# Fitting an antibody to a helical face of an Amycolatopsis HEPN domain

This site mixes acidic and basic side chains with histidines, a tyrosine and exposed aliphatic groups, spread over helices and a short loop. A binder has to cover the greasy parts while giving a partner to any charge it takes out of water. The target is the SAV-6107-like HEPN domain-containing protein from Amycolatopsis, and the binder is an antibody Fv.

Target sequence: MTSVLTDNLGNTRPVPRPRPRPVTSDTLAELARLAALAELARRSSPSLMHHAILAGTSPATVAAAAQVDVAEAHIRWHEWADTAVGRDEYLRVHTAFAEAVVARHDALEEDL

Starting design: VH: EVTLKESGPALVKPTQTLTLTCTFSGFSLTQKGMQVGWIRQPPGKALEWLANIDSNDPKNYNPSLKNRLTISKDTSKNQVVLTMTNMDPVDTATYYCARHRFLGFDVWGQGTMVTVSS VL: DIQMTQSPSSLSASVGDRVTITCLASEDLRYALAWYQQKPGKAPKLLIYALFRLQSGVPSRFSGSGSGTDYTLTISSLQPEDFATYYCQQDYSDSPTFGGGTKVEIK

A model of the two together, with the target as the first chain:
């Protein structure tokens, strides 16, 4: 089956048909690309968490946006903050996370 | 590997000034969030914080000893120097330098014993 | 200056016991508390910082908890190598202060 593209003057040209690629080569290239995206996300999200919390966003909201629980968000933020922020910002964001982690734990115990 | 090592005299006479040097490796005080502090421990007694210094200032001192303490750094040599004036036998202690970050002192030197006696 | 009152000053316990050490601060520390272990003739070793973060290489039997002015170190199952003196340290202010220490002796 051949597709065509039509321009504003009514002219057509055939759309090139993609060639099949070796499955193992395409699959390995896709795995490598996904691994790179995952690493970029891992490196980038803690700084976004940090600045959002300093701007007033709750740690629970930040964790939800990152699709992790607040305790995991706290760990990821901490691992990045180690060499990235000064003591004052560290303390402010740490306090917010710690309060949210304690509140989450208390809510889970209350529901038991 | 992060290491810190204290150096200075083992014996000081009363009223003299103590000068201690902390030489460290594996990190730099030019790095954000890095501090070096001094802590002492008299024999058989608790730990007492003395002073901290970070990459750009401020310096922080134990308020009860502030008038006797001076801390300085030489970032090109990875060194921090503590000076304590008017030493007294009650200042006999092991003196430690340690890296301060993450709301704690995460790596410590081995300590150096300083005895103050006439 | 934030005063830190640590209790007990000493305790004796058997291997396998659950041990708790308490630190009381003169003001709210906002979860900025650290715990250290010190063995005779050695420098202190950071166990726990920022309330509940275990330093790398610290066994999971150690845990920290608390809020406000009241903080606790727990050793869930005491081991022979846990014979040491333990110190708390507030890291909320720019002038860190240590507790008086708790000596743990193994029976």
């Amino acid at each position: 089956m051949t597709s065509v593209l039509t321009d504003n003057l009514g002219n057509t040209r055939p759309v090139p048909r993609p060639r099949p690629r070796p499955v193992t080569s395409d699959t390995l290239a896709e795995l490598a690309r996904l691994a790179a995206l995952a690493e970029l996300a891992r490196r980038s999200s803690p700084s976004l968490m940090h600045h959002a919390i300093l701007a007033g966003t709750s740690p629970a909201t930040v964790a939800a946006a990152a699709q992790v629980d607040v305790a995991e968000a706290h760990i990821r933020w901490h691992e990045w903050a180690d060499t990235a922020v000064g003591r004052d910002e560290y303390l402010r964001v740490h306090t917010a996370f710690a309060e949210a982690v304690v509140a989450r734990h208390d809510a889970l115990e209350e529901d038991l | 590997e992060v290491t810190l090592k204290e150096s200075g005299p083992a014996l000081v006479k009363p009223t003299q000034t103590l000068t201690l040097t902390c030489t460290f490796s594996g990190f730099s005080l030019t790095q954000k969030g890095m501090q070096v502090g001094w802590i002492r421990q008299p024999p058989g007694k608790a730990l007492e914080w003395l002073a901290n210094i970070d990459s750009n200032d401020p310096k922080n001192y134990n308020p009860s000893l502030k008038n006797r303490l001076t801390i300085s750094k030489d970032t090109s040599k990875n060194q921090v120097v503590l000076t304590m004036t008017n030493m007294d036998p009650v200042d006999t202690a092991t003196y430690y330098c340690a890296r301060h970050r993450f709301l704690g002192f995460d790596v410590w030197g081995q300590g150096t014993m300083v005895t103050v006696s006439s | 200056d934030i005063q830190m009152t640590q209790s007990p000053s000493s305790l004796s316990a058997s291997v396998g016991d659950r041990v708790t050490i308490t630190c009381l601060a003169s003001e709210d520390l906002r979860y900025a508390l650290a715990w250290y272990q010190q063995k005779p003739g050695k420098a202190p070793k950071l166990l726990i910082y920022a309330l509940f973060r275990l330093q790398s290489g610290v066994p999971s039997r150690f845990s920290g908890s608390g809020s406000g002015t009241d903080y606790t170190l727990t050793i869930s199952s005491l081991q022979p190598e846990d014979f040491a003196t333990y110190y708390c340290q507030q890291d909320y202010s720019d002038s860190p202060t240590f507790g008086g220490g708790t000596k743990v002796e193994i029976k």

All structures and outcomes here are computed, and none has been checked by experiment. Residues are numbered sequentially along each chain, not by an antibody scheme.

At the start, heavy-chain R101 forms a salt bridge with target D82, while heavy-chain F102 and L103 lie against target Y90. Light-chain CDR-L1 meets the target helix from H94 to V102, CDR-L2 reaches target H74 and H78, and light-chain D91 pairs with target R87. Each step is compared with the baseline, meaning the best design so far.

## Around target L91 and D82

Step 1 is light-chain A32E, and the predicted hold on the target is far looser. The CDR-L1 alanine only grazes target L91, and with glutamate there is no reliable model of the complex. A longer, charged side chain probably fits badly beside that leucine. The starting design remains the baseline.

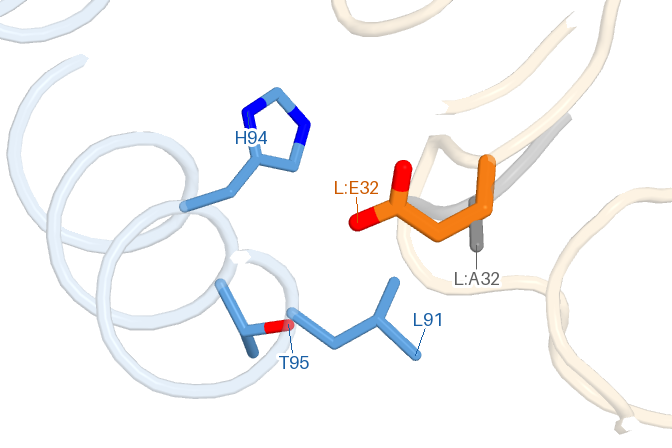
Light-chain A32E, with the old side chain in gray, the new one in orange and target L91, H94 and T95 in blue. Only one of the repeated predictions is pictured each time, with dashes for its possible hydrogen bonds; a bond that most other predictions lack is treated as absent in the text.

Step 2 combines heavy-chain R101K with light-chain Y92N, and honestly, the prediction looks like a wash. Lysine keeps the CDR-H3 salt bridge to target D82, which suggests that either positive side chain can serve. In CDR-L3, tyrosine rests against target L91, whereas asparagine only brushes R87 and L91. Neither replacement is kept.

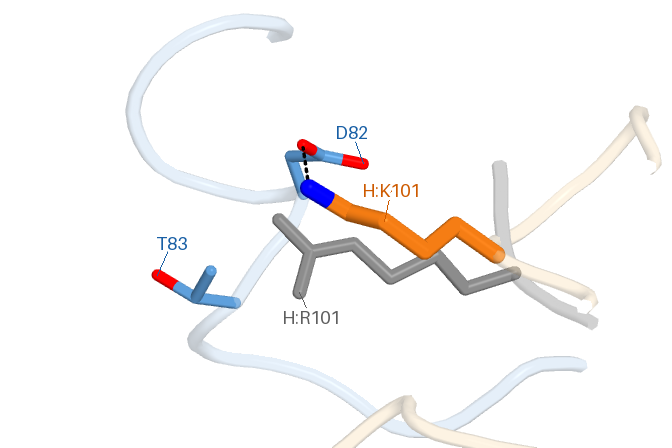
Heavy-chain R101K beside target D82 and T83.

Step 3, heavy-chain G104R, outperforms the baseline in the model. This CDR-H3 glycine has no steady contact, but arginine reaches target D82 and forms a salt bridge alongside that of heavy-chain R101. A carboxylate can accept partners on both oxygens, so the added pairing is the likely source of the gain. G104R is carried forward.

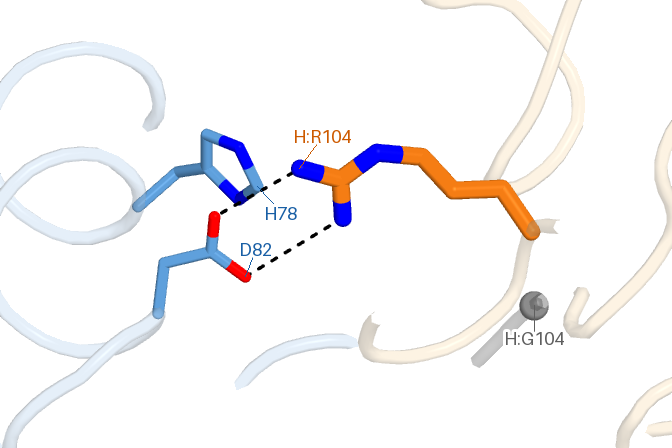
Heavy-chain G104R with target H78 and D82.

## The hydrophobic patch at target Y90

In step 4, the predicted affinity of heavy-chain F102V with light-chain Y31G trails that of the baseline. The CDR-H3 phenylalanine spreads over target D82, V85, G86, R87 and Y90, while valine reaches only Y90. The CDR-L1 tyrosine has a backbone hydrogen bond to target H94 and covers T95, A98 and E99, while glycine merely skims L91.

Light-chain F52 and R53 pick up contact with target H94 as heavy-chain L103 loses it. Removing two rings plausibly costs buried surface, though the cost cannot be divided between them. The pair is dropped.

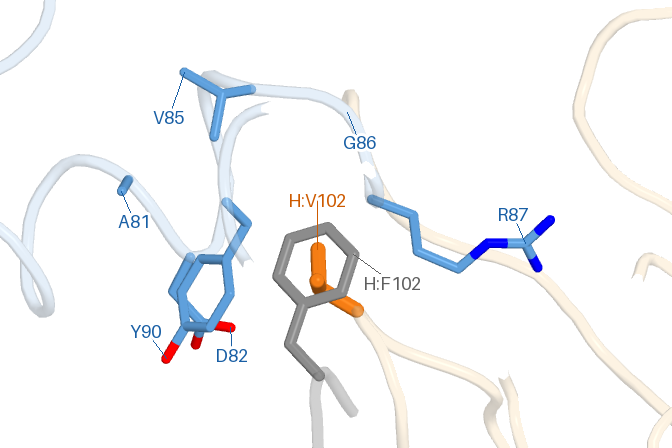
Heavy-chain F102V among target D82, V85, G86, R87 and Y90.

Step 5 pairs heavy-chain L103I with light-chain R30Y, which in silico should lower affinity sharply. The CDR-H3 leucine sits against target Y90, L91 and H94, and the CDR-L1 arginine lies on target T95 with a backbone hydrogen bond to it. The variant cannot be placed with confidence, so contacts cannot show whether isoleucine's earlier branching or tyrosine's bulk is responsible. The baseline stands.

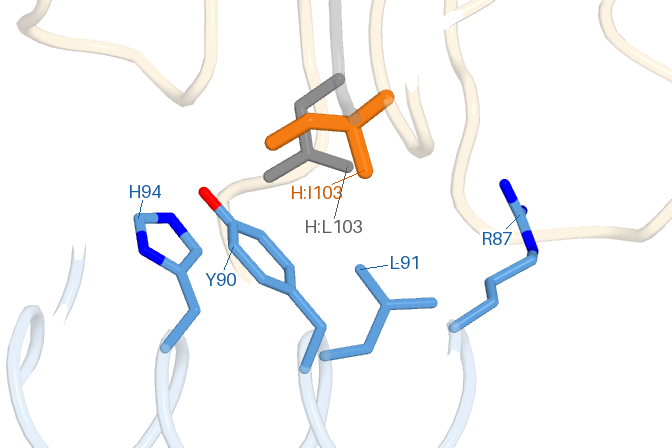
Heavy-chain L103I near target R87, Y90, L91 and H94.

Step 6 brings heavy-chain L103F and light-chain R53N, and the modelled grip is much weaker. Phenylalanine still meets target Y90 and L91 but misses H94. In CDR-L2, asparagine hardly reaches target H78, where arginine lies closely, and light-chain R30 and Y31 also lose interactions with target T95. A rigid ring may be shifting the fit, but the shorter CDR-L2 side chain could also contribute. Both are discarded.

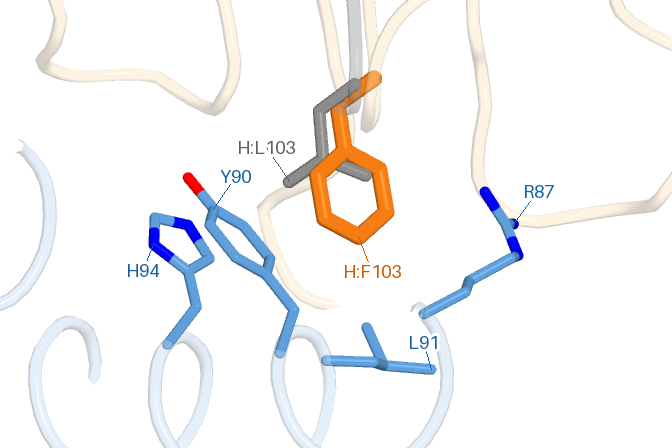
Heavy-chain L103F near target R87, Y90, L91 and H94.

## The light-chain contacts at target H78 and R87

Step 7 is light-chain R30T/R53F, and the computed result looks like a draw. Phenylalanine extends the contact at target H78 to H74 and I75, while threonine gives up arginine's backbone hydrogen bond and close packing at target T95. Target H94 gains a backbone hydrogen bond from light-chain A50 but loses heavy-chain L103. Gains and losses may cancel, and the baseline is unchanged.

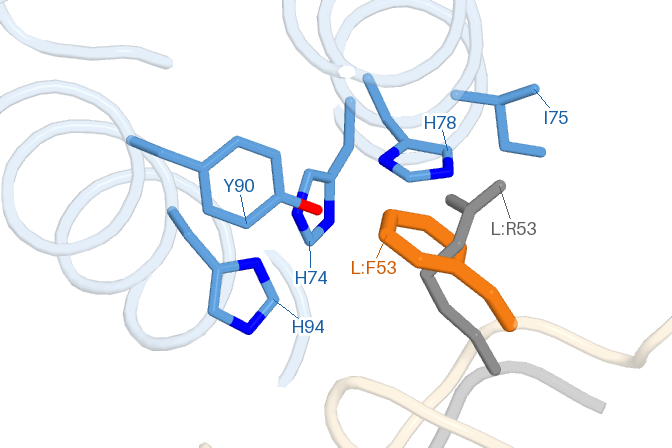
Light-chain R53F with target H74, I75 and H78.

Step 8, light-chain Y92D, is predicted to underperform the baseline. Both residues make a backbone hydrogen bond to target R87, so the contacts do not explain the loss. Since asparagine is tolerated in the step 2 pair, one guess is that another negative charge sits poorly in a loop already carrying light-chain D91 and D94. Tyrosine stays.

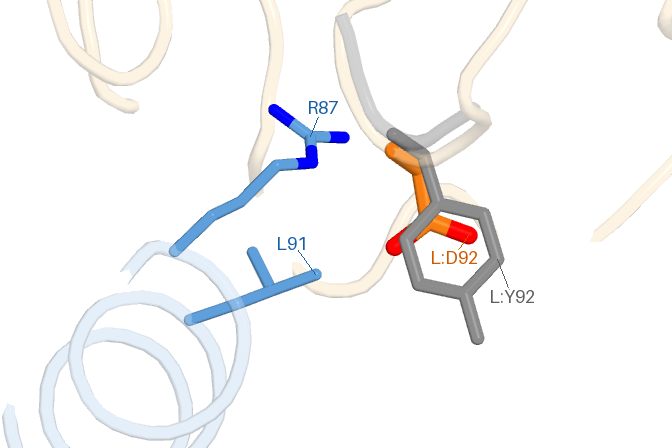
Light-chain Y92D beside target R87 and L91.

## Target D82 and the helix around A98

In step 9, the affinity expected from heavy-chain R101H with light-chain F52I falls far below the baseline's. The arginine pairs with target D82, and the CDR-L2 phenylalanine covers target H74, A98 and V101. With both replaced, no dependable binding geometry emerges. Histidine is shorter and mostly neutral, so a lost salt bridge is plausible, but the missing phenyl ring could matter too. Neither is adopted.

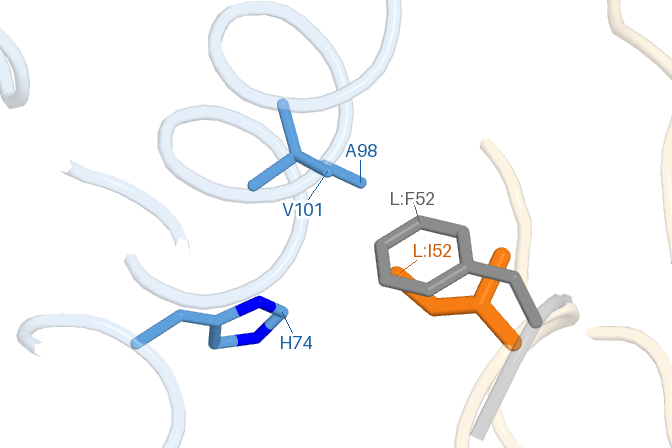
Light-chain F52I among target H74, A98 and V101.

Step 10 takes light-chain Y31G alone, and by computation it should greatly reduce affinity. Without the tyrosine lying along target T95, A98 and E99, the model finds no convincing arrangement. Glycine removes surface and adds flexibility, either of which may hurt on this baseline. The contacts do not explain why the same replacement fares less badly in the step 4 pair. It is not kept.

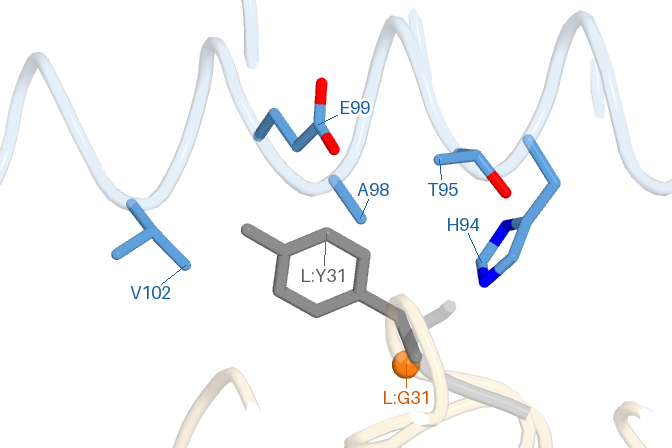
Light-chain Y31G along target H94, T95, A98, E99 and V102.

Step 11 is heavy-chain R101E, and the predicted hold is far looser. A carboxylate replaces the positive partner of target D82, and the complex can no longer be modelled reliably. Repulsion is the natural inference, and it fits the paired trials in which lysine is tolerated and histidine accompanies a large loss. Arginine remains.

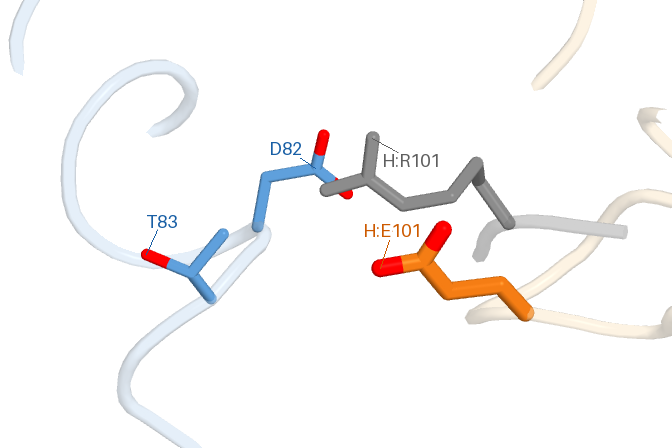
Heavy-chain R101E beside target D82 and T83.

## The target's short loop and its flanking helices

Step 12 is light-chain R53I/D91G, and honestly, it looks like an improvement in the model. Isoleucine maintains the contact with target H78, and glycine keeps the backbone hydrogen bond to target R87 while surrendering the salt bridge. Heavy-chain R101 now also packs against target D82, although light-chain R30 loses its hydrogen bond to target T95 and light-chain F52 leaves target H74.

These contacts offer no clear reason for the gain. Shedding two charges may make the surface cheaper to take out of water, but neither replacement is isolated. Both enter the baseline.

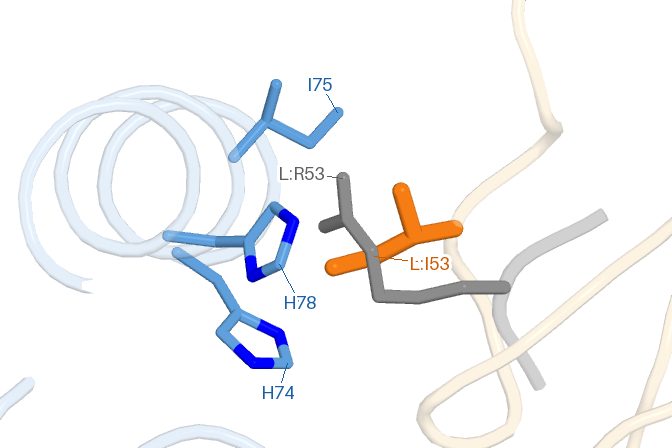
Light-chain R53I with target H74, I75 and H78.

Step 13, heavy-chain G33N with light-chain L51F, is computed to beat the baseline. In CDR-H1, glycine only grazes target D82, whereas asparagine hydrogen bonds to the backbone of D82 and V85. An amide suits the end of a helix, where backbone groups often lack partners. In CDR-L2, leucine has no steady contact, but phenylalanine reaches the nonpolar patch of target A98, V101 and V102.

Light-chain F52 and I53 also gain packing, while hydrogen bonds from heavy-chain K32 to target A84 and from light-chain Y49 to target H78 disappear. Either replacement could drive the gain, and both are carried forward.

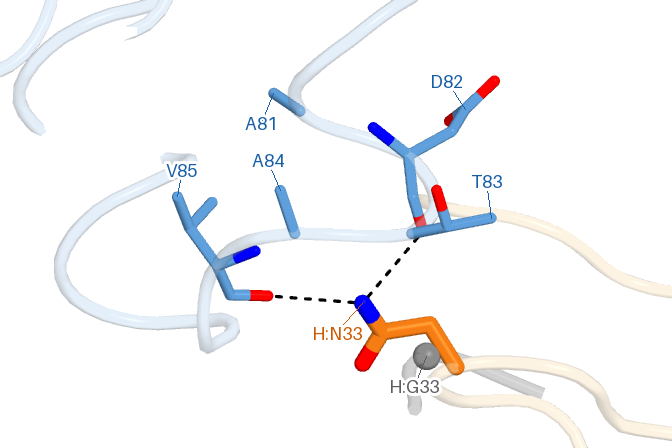
Heavy-chain G33N beside target A81 through V85.

In step 14, the modelled affinity of heavy-chain L103N with light-chain R30K trails that of the baseline. Asparagine trades leucine's packing against target Y90 and L91 for a hydrogen bond to Y90. Lysine preserves arginine's backbone hydrogen bond, now made to target H94, and light-chain D94 gains a salt bridge to target R87. Lost hydrophobic contact seems the likelier cause, and the pair is set aside.

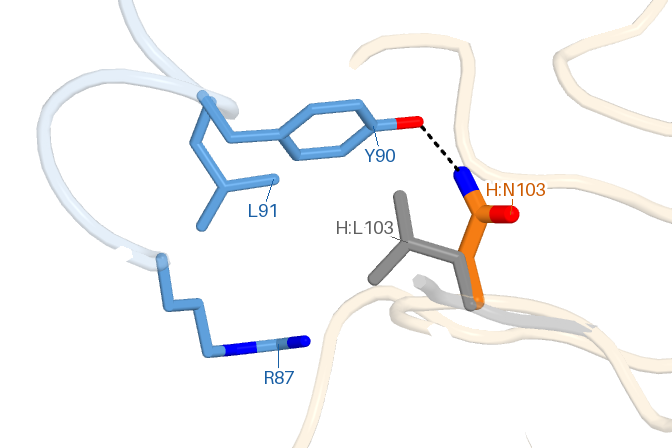
Heavy-chain L103N near target R87, Y90 and L91.

Step 15 joins heavy-chain F102N to light-chain F52S, which in silico should cut affinity steeply. Asparagine hydrogen bonds to target D82 and still touches Y90, but no longer covers V85, G86 and R87. Serine retains none of the ring's contacts with target A71, H74, I75 and V101. New polar contacts, including light-chain D94 with target R87, apparently cannot repay the lost packing. The baseline keeps both rings.

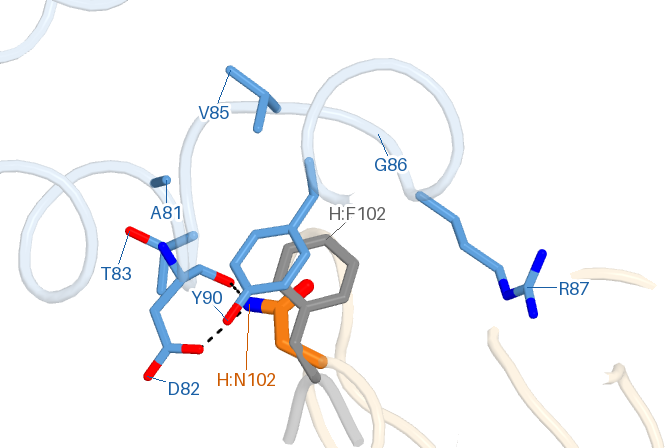
Heavy-chain F102N among target D82, V85, G86, R87 and Y90.

## CDR-L1 along target H94

Step 16 is light-chain Y31G/F52A, and the predicted hold is about as tight as before. Glycine retains the backbone hydrogen bond to target H94 but loses tyrosine's contact with A98, E99 and V102. Alanine loses the phenylalanine's contacts altogether. Meanwhile, light-chain R30, I53 and S67 settle against target T95, H74 and V102, respectively.

That repacking, perhaps helped by light-chain F51, may be why glycine is tolerated here and not in step 10. The baseline does not change.

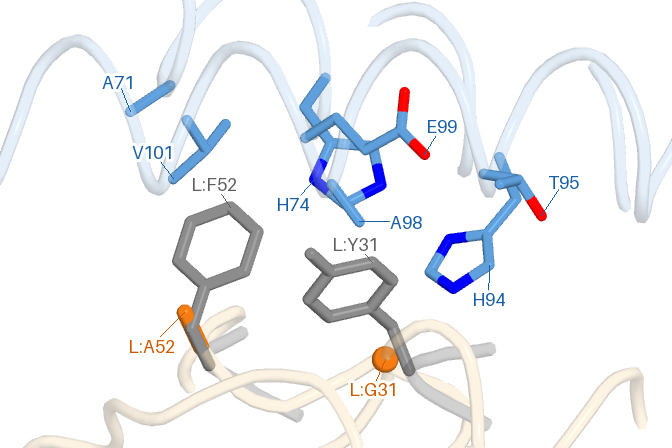
Light-chain Y31G/F52A with target A71, H74, H94, A98, E99 and V101.

Step 17 is light-chain Y31T, and frankly, the prediction looks like a long way backward. Threonine hydrogen bonds to target H94 and touches A98, but misses the tyrosine's contacts with E99 and V102. Light-chain D94 gains a salt bridge to target R87. Given step 16, ring loss alone is an incomplete explanation, and a branched side chain may hinder adjustments open to the glycine and alanine pair. Tyrosine is retained.

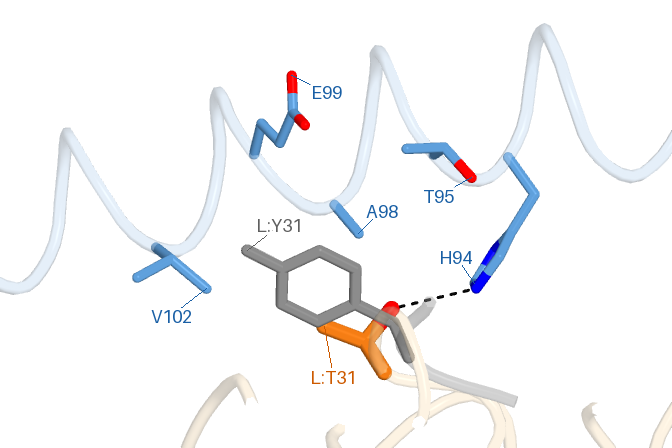
Light-chain Y31T along target H94, A98, E99 and V102.

Step 18, light-chain R30N, roughly matches the baseline in the model. Both residues bond to target H94 through their backbone, which probably makes the side chain less important. Light-chain D94 again pairs with target R87 without a net benefit. The replacement is not taken up.

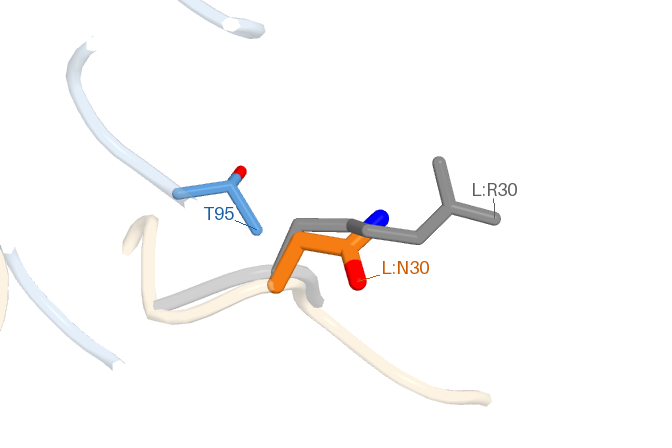
Light-chain R30N beside target T95.

## The interface as a whole

The best design is the one from step 13, carrying heavy-chain G33N/G104R and light-chain L51F/R53I/D91G. Its interface is modelled with confidence, and its predicted binding is far better than that of the starting design.

Final design: VH: EVTLKESGPALVKPTQTLTLTCTFSGFSLTQKNMQVGWIRQPPGKALEWLANIDSNDPKNYNPSLKNRLTISKDTSKNQVVLTMTNMDPVDTATYYCARHRFLRFDVWGQGTMVTVSS VL: DIQMTQSPSSLSASVGDRVTITCLASEDLRYALAWYQQKPGKAPKLLIYAFFILQSGVPSRFSGSGSGTDYTLTISSLQPEDFATYYCQQGYSDSPTFGGGTKVEIK

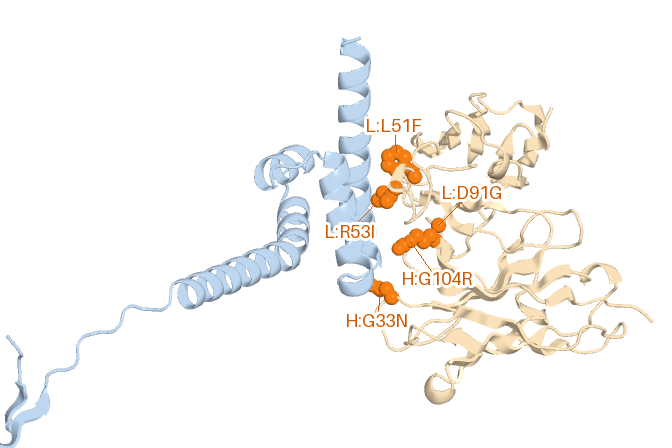
The whole final complex, with the target in pale blue, the binder in pale orange and side chains that differ from the start as orange spheres.

The predictions favor positive side chains at heavy-chain 101 and 104, facing target D82, and G104R is the only gain traced to a single replacement. Between them, they favor an aromatic ring at heavy-chain 102 and leucine at 103, covering the target's short loop, Y90 and L91, although all the evidence there comes from paired replacements.

With the same caution, they favor an amide at heavy-chain 33 for the target backbone, a nonpolar CDR-L2 with light-chain F51 and I53, and glycine at light-chain 91, where a backbone bond to target R87 seems sufficient. Tyrosine is the safest choice at light-chain 31 and phenylalanine at 52, even though the two can be removed together in one setting. Light-chain 30 is more permissive.

The clearest things to avoid are acidic side chains at heavy-chain 101 and at light-chain 32 and 92. The predictions also discourage trading broad hydrophobic contact for a small polar side chain, even when that side chain finds a hydrogen bond.